A binder for this site on the GDP-mannose pyrophosphatase from Protochlamydia faced a problem of mixed chemistry. Its strands presented leucine, valine and phenylalanine among threonines, amides and arginines, so the nonpolar surface had to be covered without stranding the polar groups around it. Every effect on binding described here was predicted by computation, as was every structure, and none was measured.

Target sequence: MLANKPFELPTIEESTLIFEESLIKIQRDTLKLKDSPPYRYYSLLTPPYAVVILALTHNGTYVLNEEYRHPTKRILLSCPGGFLNDEKEDPIEAAKRELEEETGFHAETFTLIGSAYPYAGISRQKTFYVKATGTVLTTSPSLEPSEIIRTRLITPQQLNQTMAEFELDGTLCTALFFNARHHS

Starting minibinder, 91 residues: SELSKEELKELIESIREPVKEIIEEHRDELKEYDVKVESADEFIELVDEVVKSGAVMKVIIELARRIRDGERSLQALIMLYQFLIYVLKKS

Predicted complex (target, then binder):
Amino acid sequence: MLANKPFELPTIEESTLIFEESLIKIQRDTLKLKDSPPYRYYSLLTPPYAVVILALTHNGTYVLNEEYRHPTKRILLSCPGGFLNDEKEDPIEAAKRELEEETGFHAETFTLIGSAYPYAGISRQKTFYVKATGTVLTTSPSLEPSEIIRTRLITPQQLNQTMAEFELDGTLCTALFFNARHHS
Amino acid sequence: SELSKEELKELIESIREPVKEIIEEHRDELKEYDVKVESADEFIELVDEVVKSGAVMKVIIELARRIRDGERSLQALIMLYQFLIYVLKKS
């Protein structure tokens, strides 16, 4: 009982880093699909893995970030998160680190609740969604100079009642979806 | 600790009036965040209890300064309360 025939996939004839400035790297692949002329595909070359943390206090309040995102020129409501330090880092360890660095909070329990490729048309990035429970503020955040972040506690009721009034980061929406499906 | 015992006591006393104003203005919202103190005196007693326990006070100092200075002070009060309860339940 085989599934449908596998997709015909392109081969990479050539890969070139065509732009590199600061944190932005653009890769161009020349792809060959069996019966087609070669074509080019452009992508952002990022670290391959990131985490997003949906953090809850003991009484079920979300620990979220109000964060300025320059491409939007808006302050968005988002989850704490960031890239893994390297491909071998455990997503749970990365979640502990990123939560503390961005918010100063520590959590008693971390649980992987899902993963997805949020930017698959342009980036290889896979994001692990981690639920953190029993969170409490234990230190000051340790922000990078370019990070414009304020941590905010929001109850689920407040978030639901005023959802249209918040400008939301898509990572928060995805984390809430996985949390609603996860039974732990 | 960052502060002397005298400086810490002055800081804690300095938040009494701001805490009173926050509780009076935001009573319903504080209930939504499960903040159970109904007066500044009760809140200050909670802070004093944790301080007497000898717990590390950096979080208390940072949040109390925000409350004193009116800097996102409703959120600071909520965070401080939750920290105090966490410390007391662990003891």

In the starting model, the binder's helix 1 lay against the target around I154 and Q158, and helix 3 met the stretch from L137 to S140. Helix 4 ran across the target's strands from R152 to V136. Each mutant was made from the best design so far, the incumbent, and judged against it.

## Mutant 1: Q82->D

Binder Q82, in helix 4, rested against target T57. Changing it to aspartate was predicted to stabilize the complex, and this mutant became the incumbent. The shorter, charged side chain still met T57, while binder Y33 lost a backbone hydrogen bond to target N59. These contacts did not explain the gain.

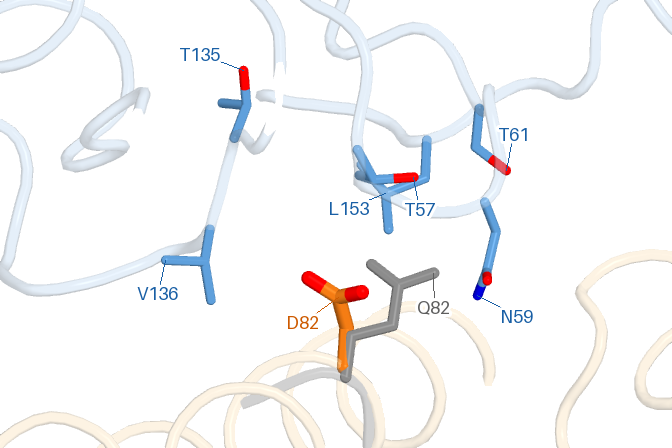
Q82->D near target T57, N59 and V136, with the old side chain in gray, the new one in orange and target residues in blue. These views use one predicted model apiece and draw its polar contacts as dashes; some don't hold up in repeat predictions, and the text doesn't count them.

## Mutant 2: E29->F, E62->I and F83->G

Binder E29 grazed target Q158, E62 hydrogen-bonded to target S140, and F83 lay against target V136. With all three changed, the mutant came out far behind in the prediction and could not be placed reliably on the target. Losing a hydrogen bond, removing an aromatic ring and putting glycine in a helix were all plausible costs, but they could not be separated.

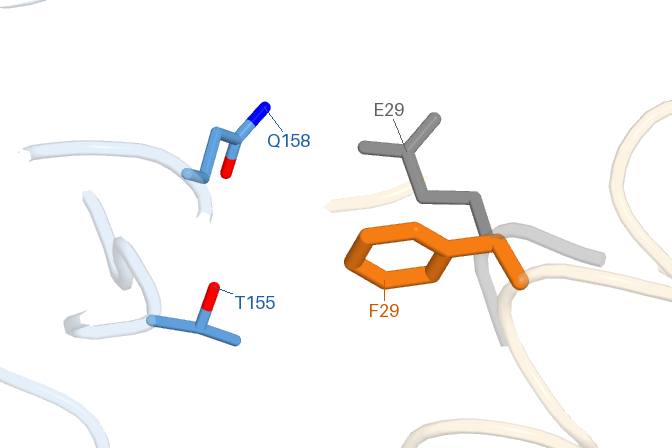
E29->F beside target T155 and Q158, with the mutant laid onto the earlier design's pose.

## Mutant 3: R72->D

The binder's loop residue R72 leaned on target R150, bringing two positive charges together. Reversing its charge was predicted to be neutral, and the incumbent stayed. D72 formed a salt bridge with target R152. Perhaps water screened these charges enough that the new pairing only made up for the lost arginine packing.

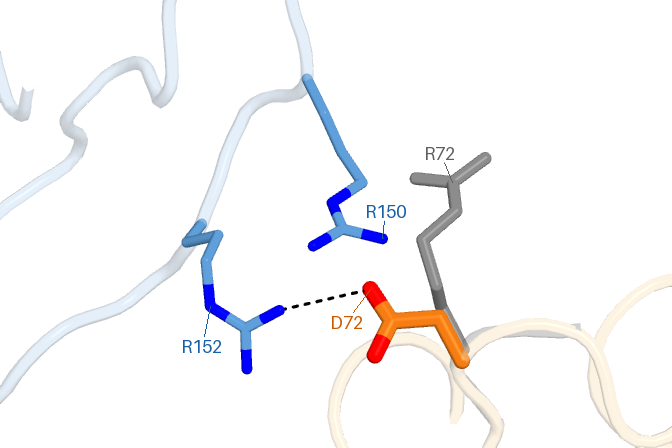
R72->D with target R150 and R152.

## Mutant 4: Y86->Q

In helix 4, binder Y86 covered target V136. Glutamine in its place was predicted to be deleterious and was not kept. Q86 still reached V136 and added both packing and a hydrogen bond with target H58. I inferred that a flexible amide, even with an extra partner, was a poor substitute for a broad ring over the valine.

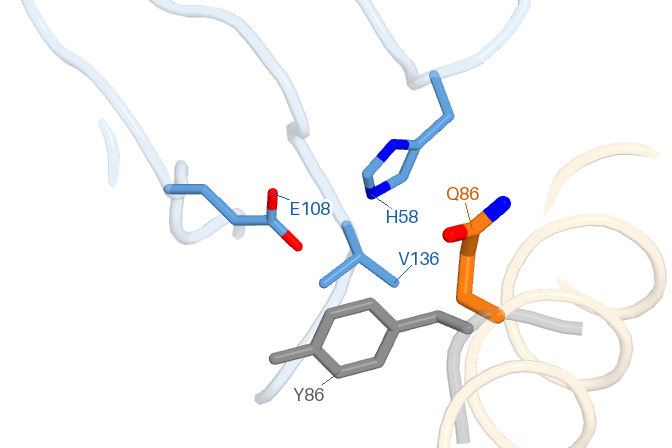
Y86->Q among target H58, E108 and V136.

## Mutant 5: Y86->N

The same tyrosine over target V136 was changed to asparagine. This mutant came out behind in the prediction. N86 kept the valine contact, but other binder residues shifted: V59 traded target T138 for T139, L63 left target L137, and D82 left target T57 to hydrogen-bond with the L137 backbone. Binder Y33 regained its backbone bond to target N59. The added bonds apparently did not repay the loss of the ring.

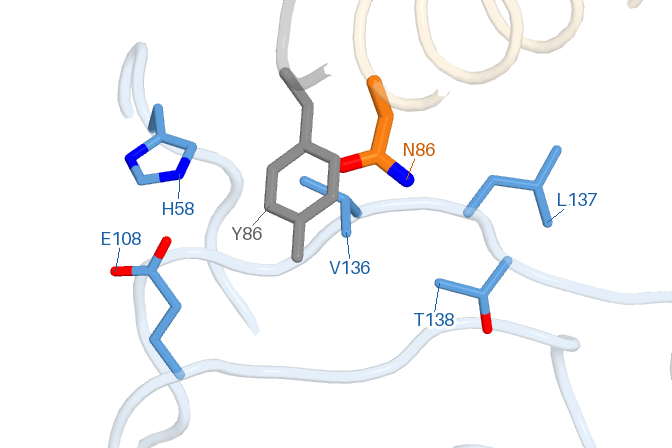
Y86->N with target H58, V136, L137 and T138.

## Mutant 6: Y86->A

Alanine reduced the binder's side chain over target V136 to a methyl group. The change was predicted to destabilize the complex, so tyrosine remained. A86 scarcely reached the valine, suggesting that nonpolar character was of little use here without size.

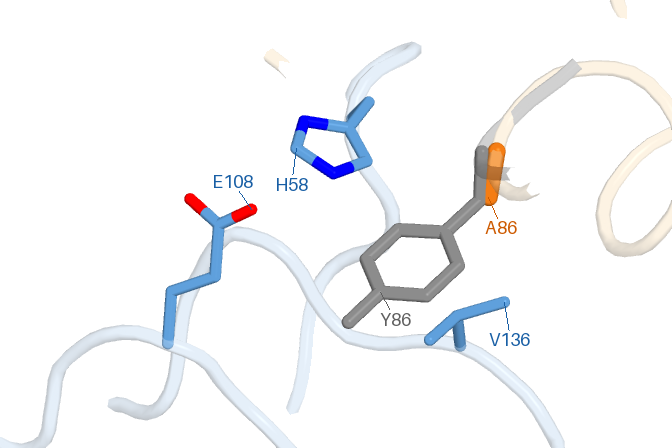
Y86->A facing target H58, E108 and V136.

## Mutant 7: D34->N, V59->W and Q75->V

Binder D34 brushed target N59, and binder V59 sat against target L137 and T138. Binder Q75 lay along target R152 and L153 and hydrogen-bonded to the L153 backbone. The combination was predicted to be strongly deleterious, and no dependable arrangement of the complex emerged. Tryptophan may have crowded its site, and a valine side chain could not make the glutamine's bond, but neither effect was isolated.

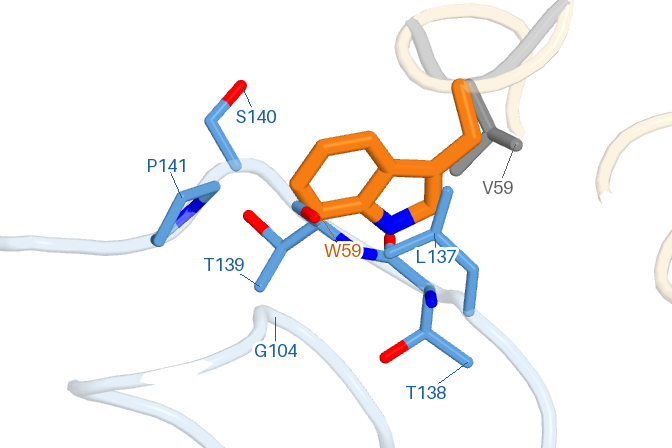
V59->W near target L137, T138, T139 and S140, with the mutant superimposed on the earlier design's pose.

## Mutant 8: Y33->I

Binder Y33, in helix 1, nestled among target T61, L153, I154 and T155, with hydrogen bonds to Q158 and the L153 backbone. Isoleucine was predicted to destabilize the complex greatly, leaving the binder's position uncertain. A short, branched side chain probably could not fill the space occupied by the flat ring. The hydroxyl went too, and this change alone could not distinguish the two losses.

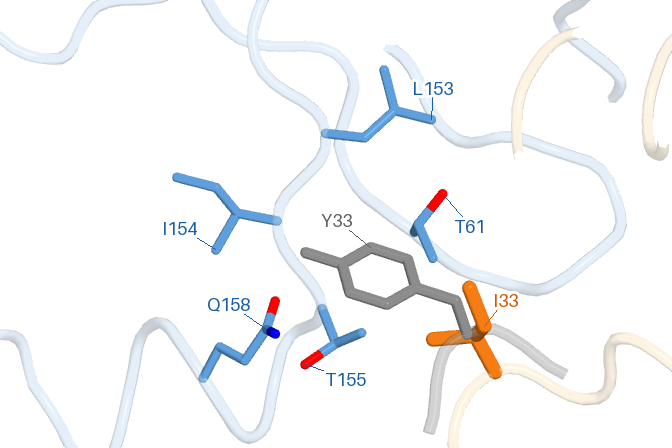
Y33->I amid target T61, L153, I154, T155 and Q158.

## Mutant 9: E32->H

The neighboring binder residue, E32, lay against target T155 and hydrogen-bonded to it. The histidine mutant fell behind the incumbent in the prediction. H32 made only glancing contact with target T155 and Q157, and binder D82 came away from target T57. The stiffer imidazole may have been unable to follow the glutamate's path to the threonine.

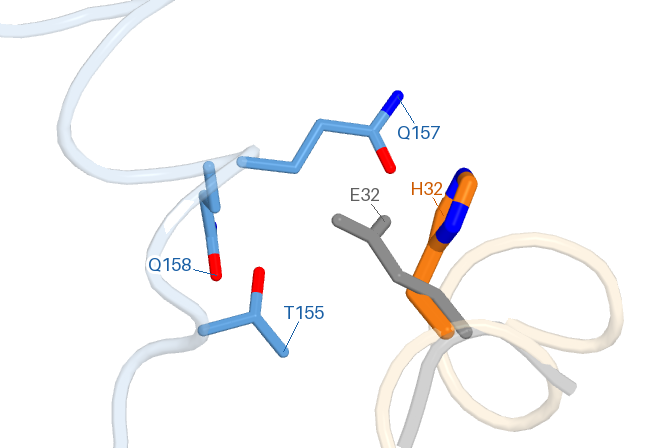
E32->H beside target T155, Q157 and Q158.

## Mutant 10: D34->G

Binder D34, in the loop after helix 1, only skimmed target N59. Removing its side chain was predicted to be beneficial, and G34 joined D82 in the new incumbent. The contact with N59 remained faint, while binder M79 gained packing against target L137 and D82 lost its contact with target T57. Glycine may have let the loop relax and the helices settle differently, although the local contacts gave no clear reason.

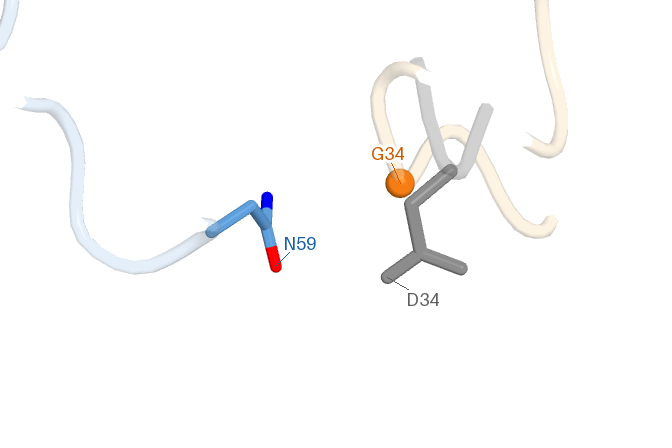
D34->G next to target N59.

## Mutant 11: R72->D

In this incumbent, binder R72 still lay against the like-charged target R150 and also hydrogen-bonded to the backbone of target T151. The aspartate mutant came out level in the prediction and was not adopted. D72 paired with target R152, and binder Y33 lost contact with target I154. The salt bridge seemed to be worth about as much as the contacts given up.

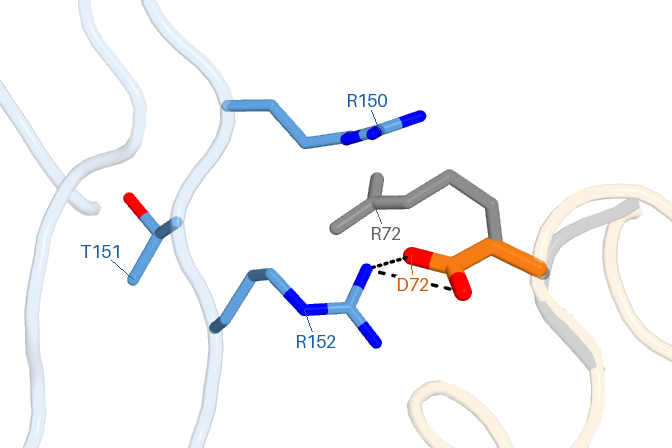
R72->D alongside target R150, T151 and R152.

## Mutant 12: Y86->T

Threonine, small and branched, replaced the binder tyrosine lying over target V136. The change was predicted to be deleterious. T86 touched target H58 and V136, but binder M79 lost its contact with target L137. As with glutamine, asparagine and alanine, the simplest reading was that a smaller side chain covered this surface less well than the ring.

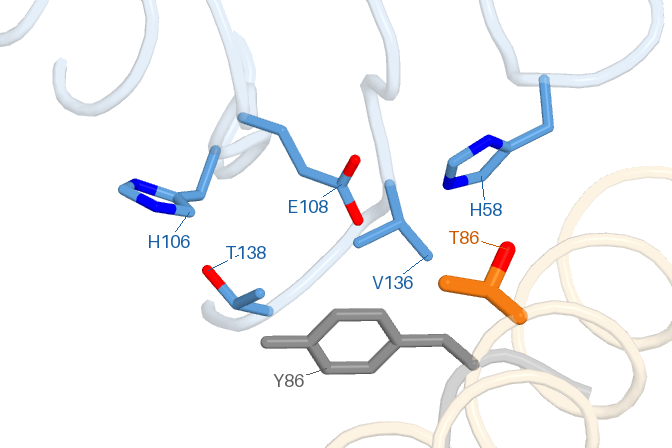
Y86->T near target H58, H106, V136 and T138.

## Mutant 13: Q75->L

Binder Q75, which lay along target R152 and L153 and bonded to the L153 backbone, was changed to the similarly sized leucine. This was predicted to destabilize the complex severely, and the model gave no trustworthy placement. The likely cause was the missing amide, since covering a strand's backbone polar group without supplying a partner is costly. The same loss could have contributed in mutant 7.

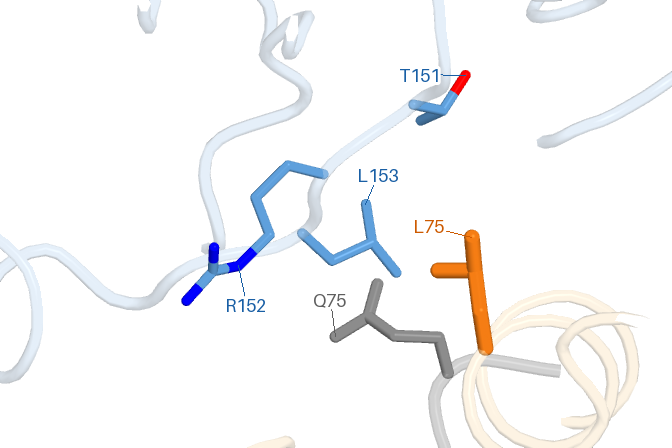
Q75->L against target T151, R152 and L153.

## Mutant 14: E32->N, Q75->L and F83->I

Binder E32 hydrogen-bonded to target T155 and touched Q157, binder Q75 held the target's L153 backbone, and binder F83 met target V136. The triple mutant came out far behind in the prediction, with no well-defined binding geometry. Q75->L alone had been enough for such a result, so little could be learned about the other two changes.

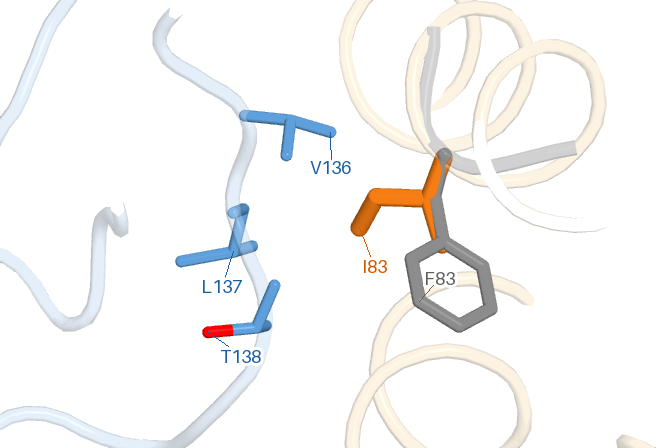
F83->I near target V136, L137 and T138, with the mutant overlaid on the earlier design's pose.

## Mutant 15: E29->D

Binder E29 hydrogen-bonded to target Q158 in the incumbent. Shortening it by one methylene was predicted to be neutral, and glutamate was retained. D29 had no persistent contact with the target. The bond was therefore probably worth little, as is common when water can satisfy both partners.

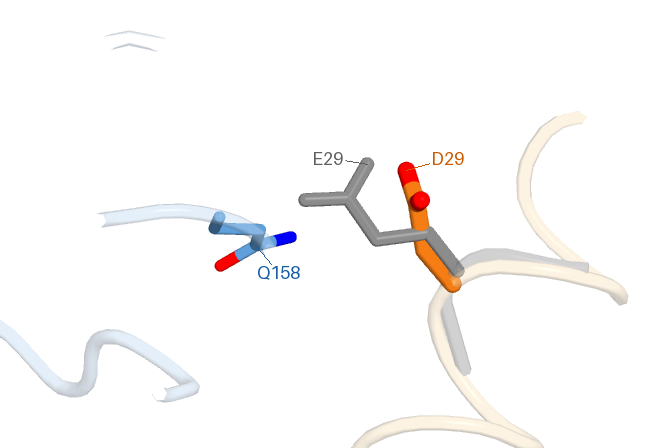
E29->D opposite target Q158.

## Mutant 16: Y33->F, V56->H and F83->L

Binder Y33 sat among target T61, L153, I154 and T155, bonding to Q158 and the L153 backbone. The binder's loop residue V56 had no lasting target contact, and its F83 rested on target V136. Together the changes were predicted to stabilize the complex, and all three passed into the incumbent.

F33 lost the hydroxyl's hydrogen bonds but kept the ring's packing, lay against target Q158 and made a backbone bond to target N59. H56 reached target T138, and L83 still covered V136. Elsewhere, binder V59 gained target T139, while binder E32 let go of T155. No single change could be credited, but the contrast with Y33->I suggested that the ring mattered more than its hydroxyl.

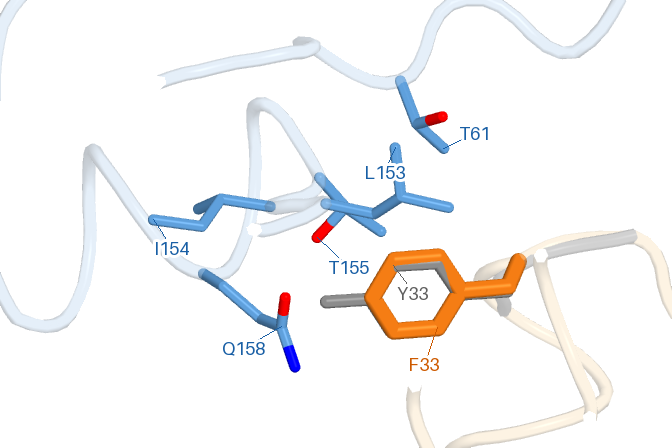
Y33->F surrounded by target T61, L153, I154, T155 and Q158.

## Mutant 17: R72->D

Binder R72, still resting on the positively charged target R150, was changed to aspartate in the new background. The prediction put the mutant about even with the incumbent, which stayed. D72 again formed a salt bridge to target R152. The same result in three backgrounds suggested that charge pairing here offered little net benefit.

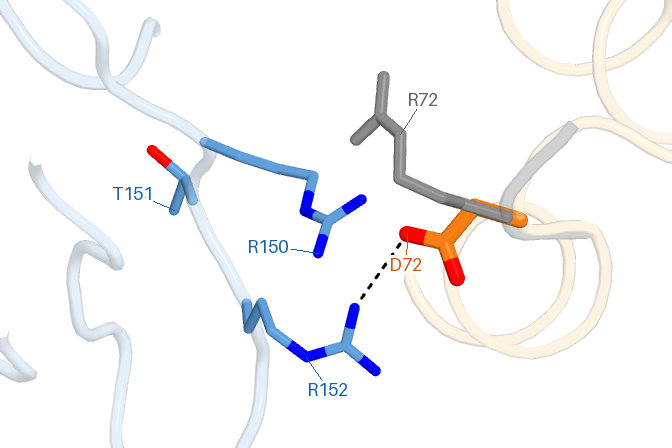
R72->D close to target R150, T151 and R152.

## Mutant 18: I78->V

Binder I78, in helix 4, lay against target L153. Trimming it to valine was predicted to be neutral, and the change was not carried forward. V78 still met L153, although binder F33 lost contact with target I154. The smaller branched side chain apparently supplied enough nonpolar surface.

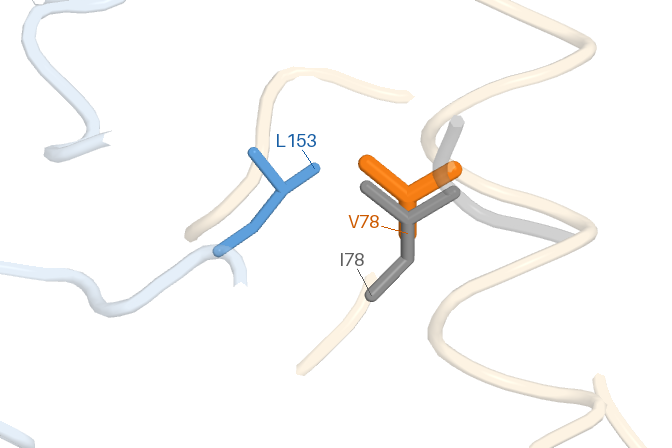
I78->V beside target L153.

## The final design

The best design overall was mutant 16, which carried Y33->F, D34->G, V56->H, Q82->D and F83->L. It came out far ahead of the starting design in the prediction, and its interface was modelled with confidence.

Final sequence: SELSKEELKELIESIREPVKEIIEEHRDELKEFGVKVESADEFIELVDEVVKSGAHMKVIIELARRIRDGERSLQALIMLYDLLIYVLKKS

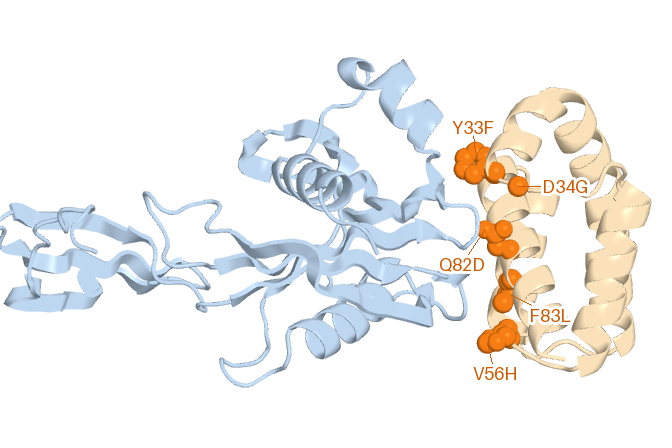
The final complex, with the target in pale blue, the binder in pale orange and the side chains that differ from the start as orange spheres.

## What this target wanted from a binder

The predictions most strongly favored an aromatic ring at binder position 33, against target T61 and L153 to T155, and glutamine at position 75, bonded to the target's L153 backbone. They also preferred tyrosine at 86, over target V136, to every smaller residue tried. Around these, binder V59, L63, I78, M79 and L83 formed a nonpolar face over target F105, V136, L137 and L153, though only position 78 was tested alone, and it accepted valine.

Glycine at binder position 34 and aspartate at 82 were each favored for reasons the contacts left unclear, while histidine at 56 was supported only as part of a combination. The hydrogen bond from binder E29 and a salt bridge from position 72 made little predicted difference. The changes to avoid, according to the predictions, were histidine at 32, a small side chain at 86 and, above all, an aliphatic replacement for the ring at 33 or the amide at 75.